Q: The target is a protein tyrosine phosphatase from Intrasporangiaceae, possibly just one domain of it.

Target sequence: MTQDGSTAGAGQVLVVCTGNVCRSPYMERRLAQALDGSGVIVASAGTGALVGQPIDPDSASLLSSVGARTDNYVARQVTPQIIGEADLVLAAARSHRGEIVQMYPKALRFAFTWGDFADLVADLHPAGIGLPEAGESWVAHVASVAASRRGTVPPRPKKESDIIDPYRQDSQVFEAMAEAIENDLPAIVNILTPPLRG

Starting minibinder: MKNYSEEIKKKGKEFYEKEVKGKTIEEVLDKLDEFYGGLFEDAYEYYKSKNLSPDALEEFLELLDNFPEIYLIYMYALILYLKENKK

This is the structural model for those sequences.
């Protein structure tokens, strides 16, 4: 009897910023849109979240302009349990990654900034990184591969790794935030899309 | 409990003596993080924030089984630095 969905899932990505209303909602919803149908779950949280708030209106407007969903969103505070459920953490800034590691030391194995992760996986293809071990999700496998590549190239400067915080800023700052996220999105989507079975 | 090979510890001590000993913590972290984008700073801040002993950072090494050998060497050098400069 063949059944779908009975094995370990494709995995979960957690995106993190401070407030969970500007940067990480944009990261979450764009990544979820691009990975739609893959089985990968994308969620977000904040290190100092505006708990209960919807996506910031300016981030929501930018998401809507590219057809991404903005509904059914409630900002939430990151916890060790939330981190521990993720197979990969992508932080908006290196300071957020550091806070995640302090809260959950095992996250050192699977936490990166958005930009640093994009650099580590830029030249990889899903078909070229092997298959996960039994019981390991695709996302966890990708995180392990990315971690093993740390040290292979110099990381980008911190200012290019950190996504600008647009909170309470002009729309131009929100556009800069979105551009930074979008510039790295293709590499991230490419590697996180599980390969088709041959 | 320690999970390093003796070879990693030997290389880590050699790196400590050559590149790390006698520097400020800021200089050490800058050196170690050249290719790691602040990951050694993350480990150091965890050590400080939890008021750990330098030996407790060795538990981080169990978390690094999918990292390159050079990262483990550098981490051991950081541990030696902290042992030599513990107040």
């Amino acid at each position: 009897m063949t059944q779908d969905g009975s094995t370990a899932g494709a995995g979960q990505v957690l995106v993190v910023c401070t407030g969970n209303v500007c940067r990480s909602p944009y990261m979450e919803r764009r990544l979820a849109q691009a990975l739609d149908g893959s089985g990968v779950i994308v969620a977000s949280a904040g290190t100092g979240a505006l708990v209960g708030q919807p996506i910031d209106p300016d981030s929501a407007s930018l998401l809507s302009s590219v057809g991404a969903r903005t509904d059914n969103y409630v900002a939430r505070q990151v916890t060790p349990q939330i981190i521990g459920e993720a197979d990969l953490v992508l932080a908006a800034a290196r300071s957020h990654r550091g806070e995640i590691v302090q809260m959950y030391p095992k996250a050192l194995r699977f936490a990166f900034t958005w930009g640093d992760f994009a650099d580590l996986v830029a030249d990889l293809h899903p078909a070229g990184i092997g298959l996960p071990e039994a019981g390991e999700s695709w996302v966890a496998h990708v995180a392990s591969v990315a971690a093993s590549r740390r040290g292979t190239v110099p990381p980008r400067p911190k200012k290019e790794s950190d996504i600008i915080d647009p909170y309470r800023q002009d729309s131009q700052v929100f556009e800069a935030m979105a551009e930074a996220i979008e510039n790295d999105l293709p590499a991230i989507v490419n590697i996180l899309t599980p390969p088709l079975r041959g | 409990m320690k999970n390093y090979s003796e070879e990693i510890k030997k290389k880590g001590k050699e790196f400590y003596e050559k590149e790390v000993k006698g520097k400020t913590i800021e200089e050490v972290l800058d050196k170690l993080d050249e290719f790691y984008g602040g990951l050694f700073e993350d480990a150091y801040e965890y050590y400080k924030s939890k008021n750990l002993s330098p030996d407790a950072l060795e538990e981080f090494l169990e978390l690094l089984d999918n990292f390159p050998e050079i990262y483990l060497i550098y981490m051991y050098a950081l541990i030696l630095y902290l042992k030599e400069n513990k107040k």

A: Every structure and outcome here comes from computer prediction, and none has been measured in an experiment.

Q: What does E34→R + L63→Y do to the binder?

A: It is expected to hurt. Binder E34 only grazes target P154 and P155, while L63 rests against target P105 and K106 and hydrogen-bonds to R109 through its backbone. The variant has no reliable pose. Tyrosine may be too bulky at 63, though the charge reversal could also matter.

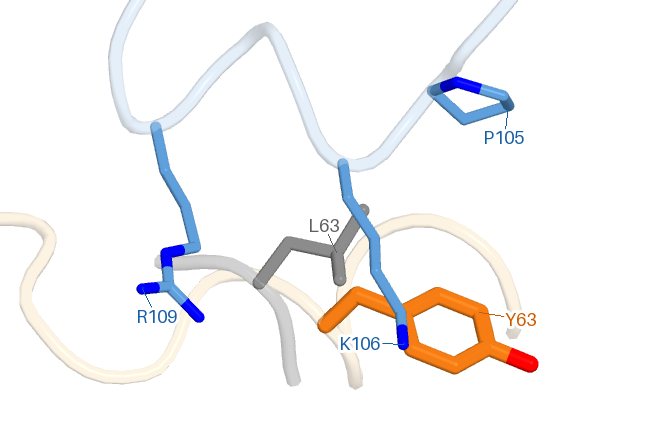
L63→Y beside target P105, K106 and R109, with the old side chain gray, the new one orange and target residues blue. Each close-up shows one of several predicted models, with close polar atoms joined by dashes; only those that persist from model to model count as bonds in the text.

Q: And S49→Y + K50→R?

A: No real change is expected, so the baseline, the best design so far, stays. Both helix 3 positions start out just brushing target Q102. Y49 still does, and R50 gains a hydrogen bond to its backbone without evident benefit.

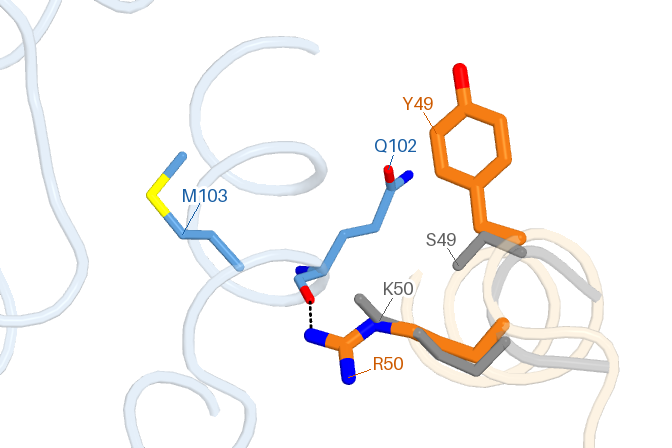
S49→Y + K50→R near target Q102 and M103.

Q: What about Y46→R + S49→E?

A: This pair is expected to hurt. Binder Y46 lies against target Q102 and P105, whereas S49 hardly reaches Q102. The new placement is uncertain, but arginine may be a poor substitute for a flat ring against proline.

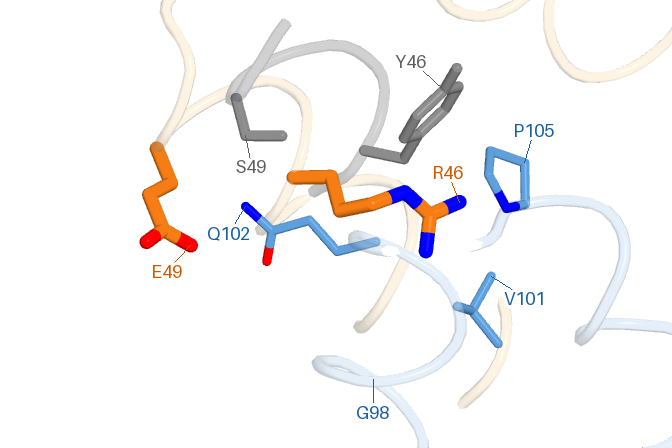
Y46→R + S49→E with target G98, V101, Q102 and P105.

Q: How does Y36→M + F67→K fare?

A: Expect it to hurt badly. Binder Y36 contacts target R150 and G151, and loop residue F67 nestles against L108, R109 and R150. No dependable pose remains. Lysine would put a positive charge beside those arginines, a plausible cause, though M36 may contribute.

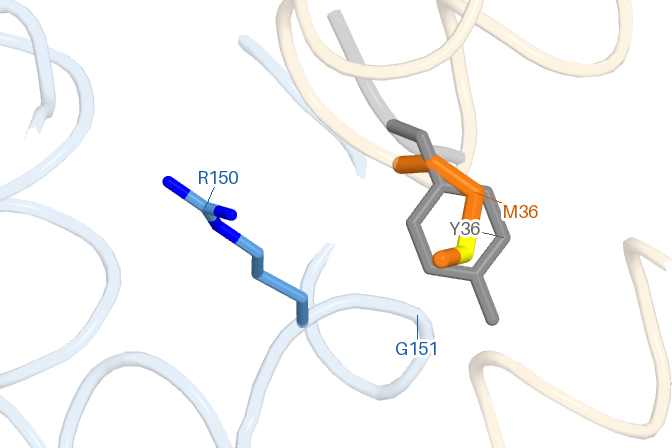
Y36→M next to target R150 and G151.

Q: Suppose the step is Y46→R + N66→Y?

A: That is expected to hurt greatly, and the binder's position becomes unclear. Besides removing the ring against target Q102 and P105, it alters binder N66, whose backbone hydrogen-bonds to that of target S148. Tyrosine could make that bond too, so it may instead upset the loop's shape.

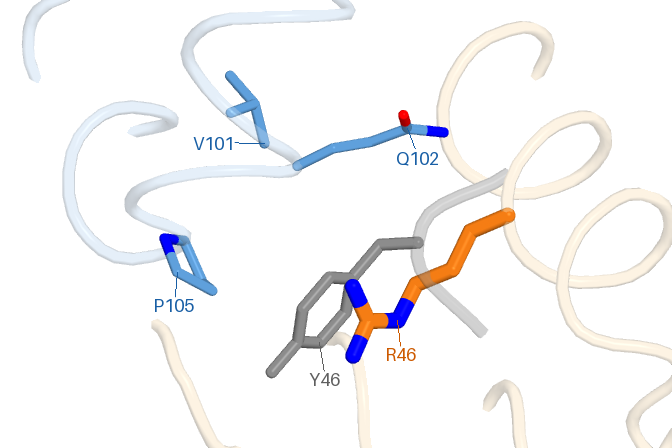
Y46→R facing target V101, Q102 and P105.

Q: What happens with E45→N + L63→E?

A: The predicted effect is about neutral. Binder position 45 skims target Q102 either way. E63 gives up leucine's packing and backbone bond, keeping only slight contact with target K106. Perhaps the nearby positive charge compensates.

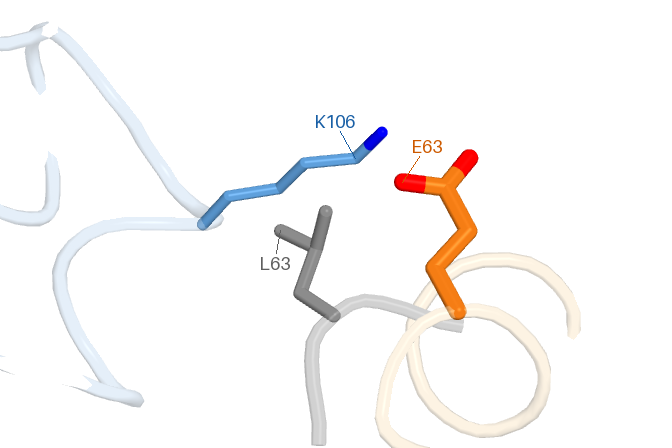
L63→E by target K106, with the old binder overlaid on the new pose.

Q: And N66→G + P68→I?

A: These are expected to hurt severely. Both binder loop residues meet target S148, N66 by a backbone bond and P68 by packing, and the variant finds no convincing pose. Adding flexible glycine while removing rigid proline may loosen the loop.

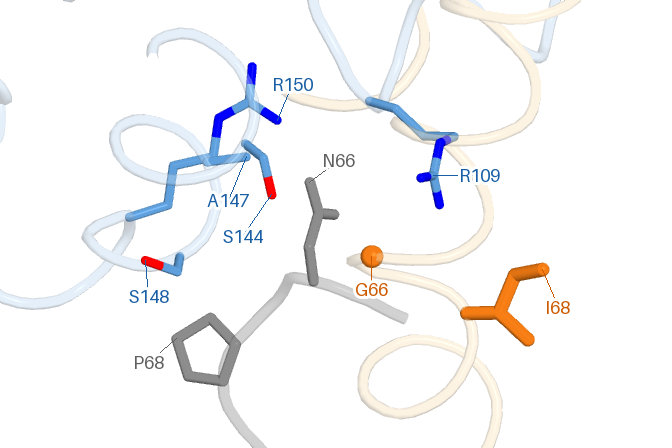
N66→G + P68→I overlaid on the earlier pose, near target R109, S148 and R150.

Q: What does Y36→M + E62→D do?

A: It is expected to hurt, leaving the pose unresolved. Binder Y36 had packed against target R150 and G151, while E62 had no lasting contact. M36 has now appeared in two unfavorable pairs, but aspartate could also weaken helix 4.

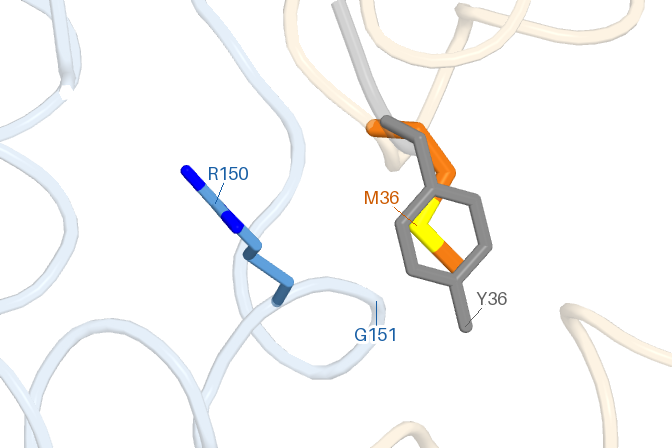
Y36→M alongside target R150 and G151.

Q: How about Y36→S + L63→I?

A: This step is expected to help, and both mutations enter the baseline. Binder S36 leaves target R150 and G151 and only grazes P155. I63 keeps leucine's contacts and adds packing against target R109.

Elsewhere, binder G38's backbone bonds to target R97, D42 meets G98, and Y71 bonds to the backbone of G151, while F35 loses P154. A smaller residue at 36 may let the binder settle differently, but the two mutations cannot be credited separately.

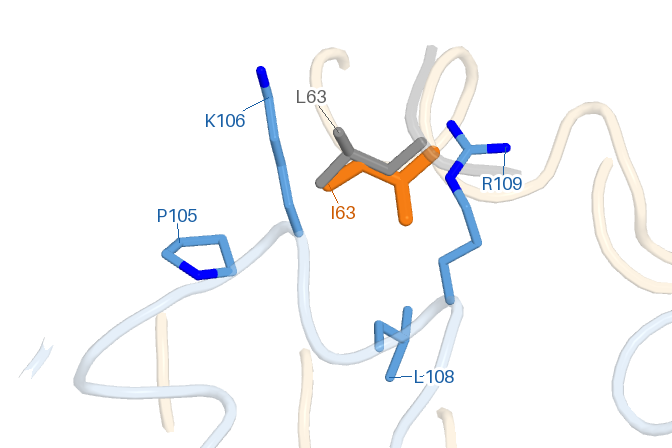
L63→I among target P105, K106, L108 and R109.

Q: From there, what about F35→Y + P68→S?

A: The prediction is that it hurts. Binder position 35 stays in light contact around target G151 and P155, but S68 loses proline's slight touch on A147, S148 and R150. Binder G38, D42 and F60 also lose their contacts with target R97, G98 and P105, respectively. A less rigid loop might shift the whole interface.

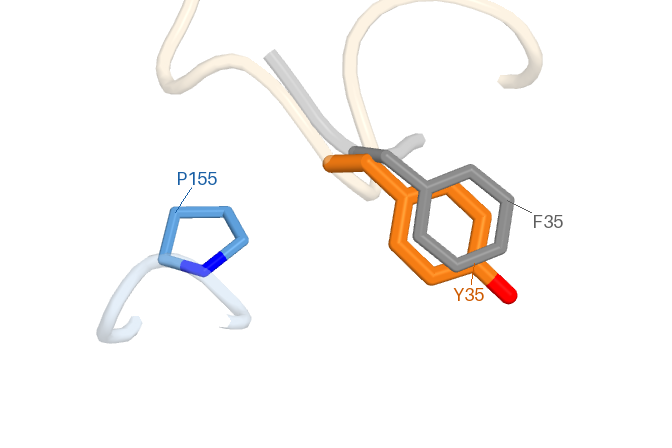
F35→Y near target P155.

Q: And L39→Q + Y46→N?

A: This is expected to hurt a great deal. Binder L39 packs against target L108 and R150, and Y46 against Q102 and P105. With polar amides at both helix 3 positions, no trustworthy pose emerges, probably because too much nonpolar surface is gone.

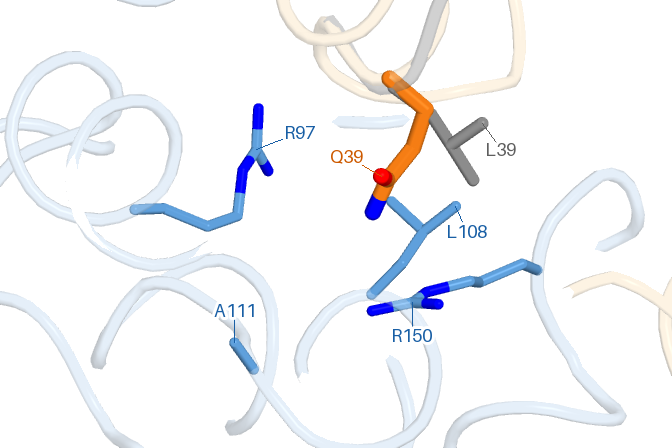
L39→Q with target R97, L108, A111 and R150.

Q: What follows from E59→A + N66→D?

A: It is expected to hurt heavily, with no settled pose. Binder E59 hardly touches target P105, and N66 now only brushes R109. Those contacts don't explain the result, especially as aspartate might seem to suit arginine.

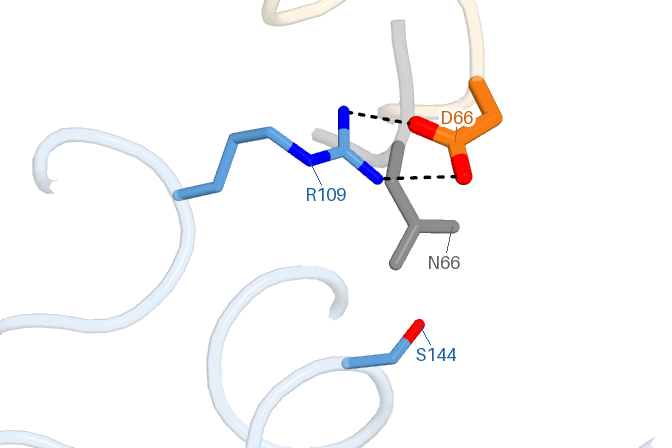
N66→D near target R109 and S144.

Q: What about I63→F + D65→E?

A: Expect this to hurt sharply. Binder I63 fits against target P105, K106 and R109, while D65 has no steady partner in this baseline. The variant's placement is unreliable. Like tyrosine earlier, phenylalanine may crowd position 63, though neither ring appears as a lone mutation.

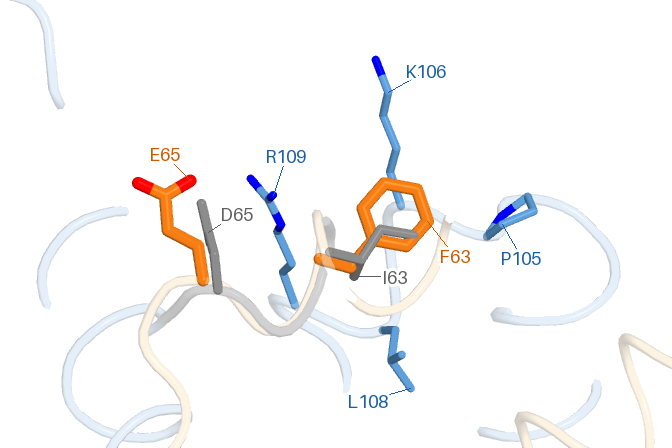
I63→F + D65→E beside target P105, K106, L108 and R109.

Q: How does S36→G + Y71→M turn out?

A: It is expected to help and becomes the baseline. Binder G36 gives up serine's faint contact with target P155. In helix 5, M71 keeps the packing on target R150 and trades tyrosine's hydrogen bond to G151 for packing there. Flexible methionine may follow this target loop more closely.

Binder F35 also gains packing on target G151, as does P68 on R150. Binder S49 bonds to target Q102, while F60 loses V101.

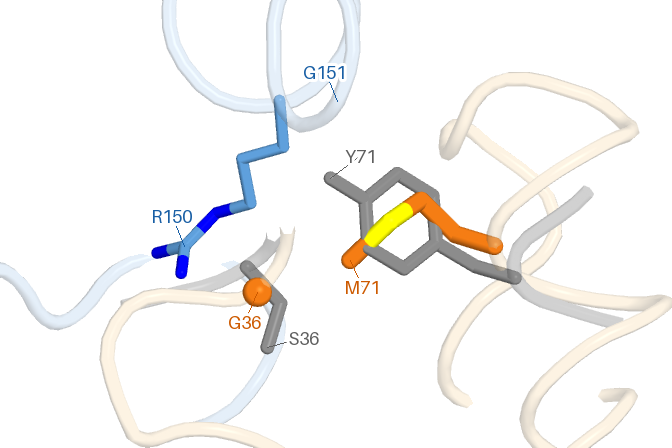
S36→G + Y71→M by target R150 and G151.

Q: And E34→D + E62→R?

A: The pair is expected to hurt substantially, and no clear pose survives. Binder E34 and E62 only skim target P155 and R109, respectively. Arginine at 62 might be repelled by target K106 and R109, but aspartate there also came in an unfavorable pair, so charge may not be the whole explanation.

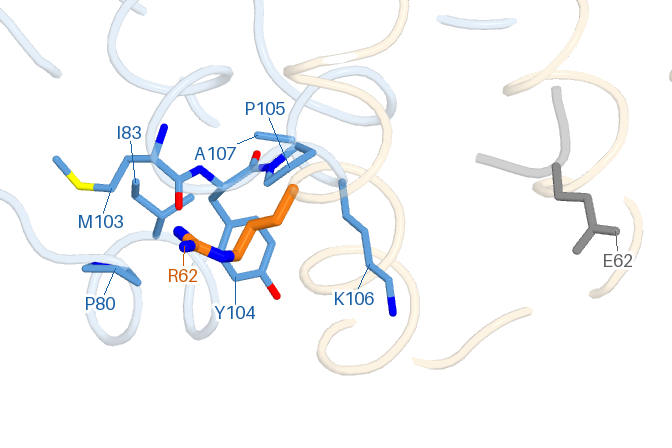
E62→R overlaid on the earlier pose, near target Y104, P105 and K106.

Q: What does E45→N + L64→I do?

A: This one is expected to help, and both mutations are kept. Binder position 45 goes from a backbone hydrogen bond with target Q102 to a slight touch, while I64 packs against target L108 as leucine did. These contacts don't account for the gain.

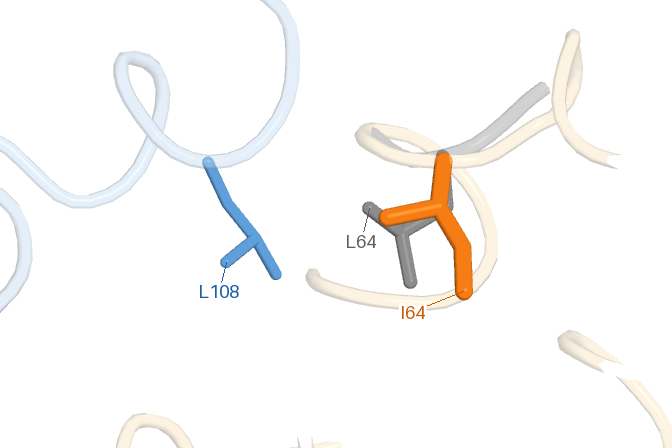
L64→I against target L108.

Q: And L39→E + P68→Y?

A: It is expected to hurt considerably. Binder L39 packs against target R97, L108 and R150, and P68 against S148, R150 and T152. The variant cannot be placed with confidence. Despite the nearby arginines, glutamate may be too polar for leucine's spot, and tyrosine may distort the loop.

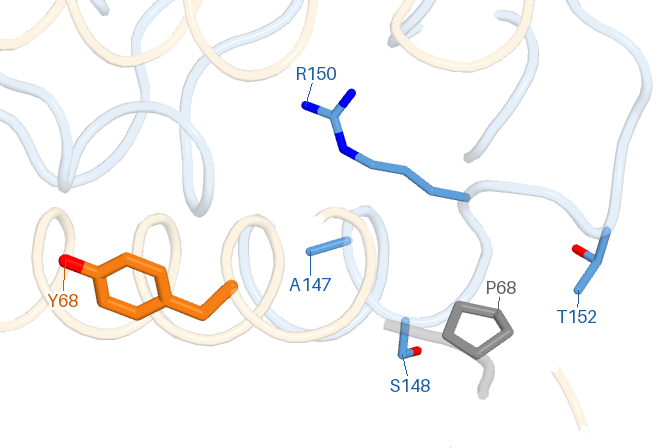
P68→Y overlaid on the earlier pose, beside target A147, S148, R150 and T152.

Q: Which design comes out best overall?

A: The one carrying Y36→G + E45→N + L63→I + L64→I + Y71→M. It is predicted to be far better than the start, with a confidently modelled interface.

Final minibinder: MKNYSEEIKKKGKEFYEKEVKGKTIEEVLDKLDEFGGGLFEDAYNYYKSKNLSPDALEEFLEIIDNFPEIMLIYMYALILYLKENKK

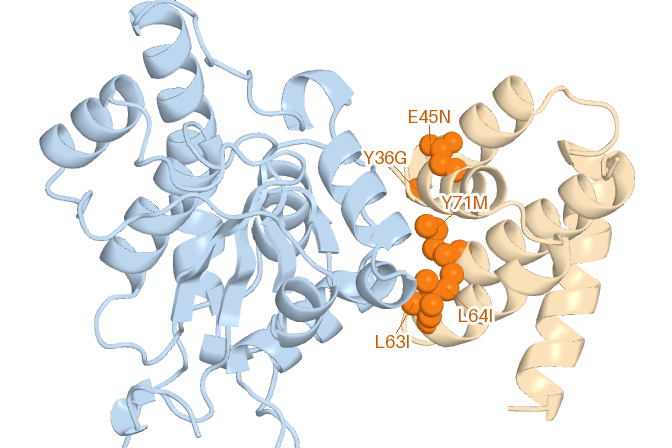
The final complex, with the target pale blue, the binder pale orange and side chains that differ from the start as orange spheres.

Q: What does this target want from a binder?

A: The predictions favor nonpolar packing on target P105, L108 and the stretch around R150, bordered by polar contacts. On the binder, that means leucine at 39, tyrosine at 46, phenylalanine at 60 and 67, and isoleucine at 63 and 64. Against target R150 and G151 they favor methionine at 71, paired with a very small residue at 36.

Binder D42 and D65 form salt bridges with target R97 and R109, and S49 bonds to Q102. The binder loop does best keeping N66, which bonds to target R109 and S144, and P68, which likely holds its shape.

Since all mutations came in pairs, the warnings are inferences. The predictions disfavor polar or charged replacements at binder 39, 46 and 67, aromatic rings at 63, methionine at 36, and changes to N66 or P68.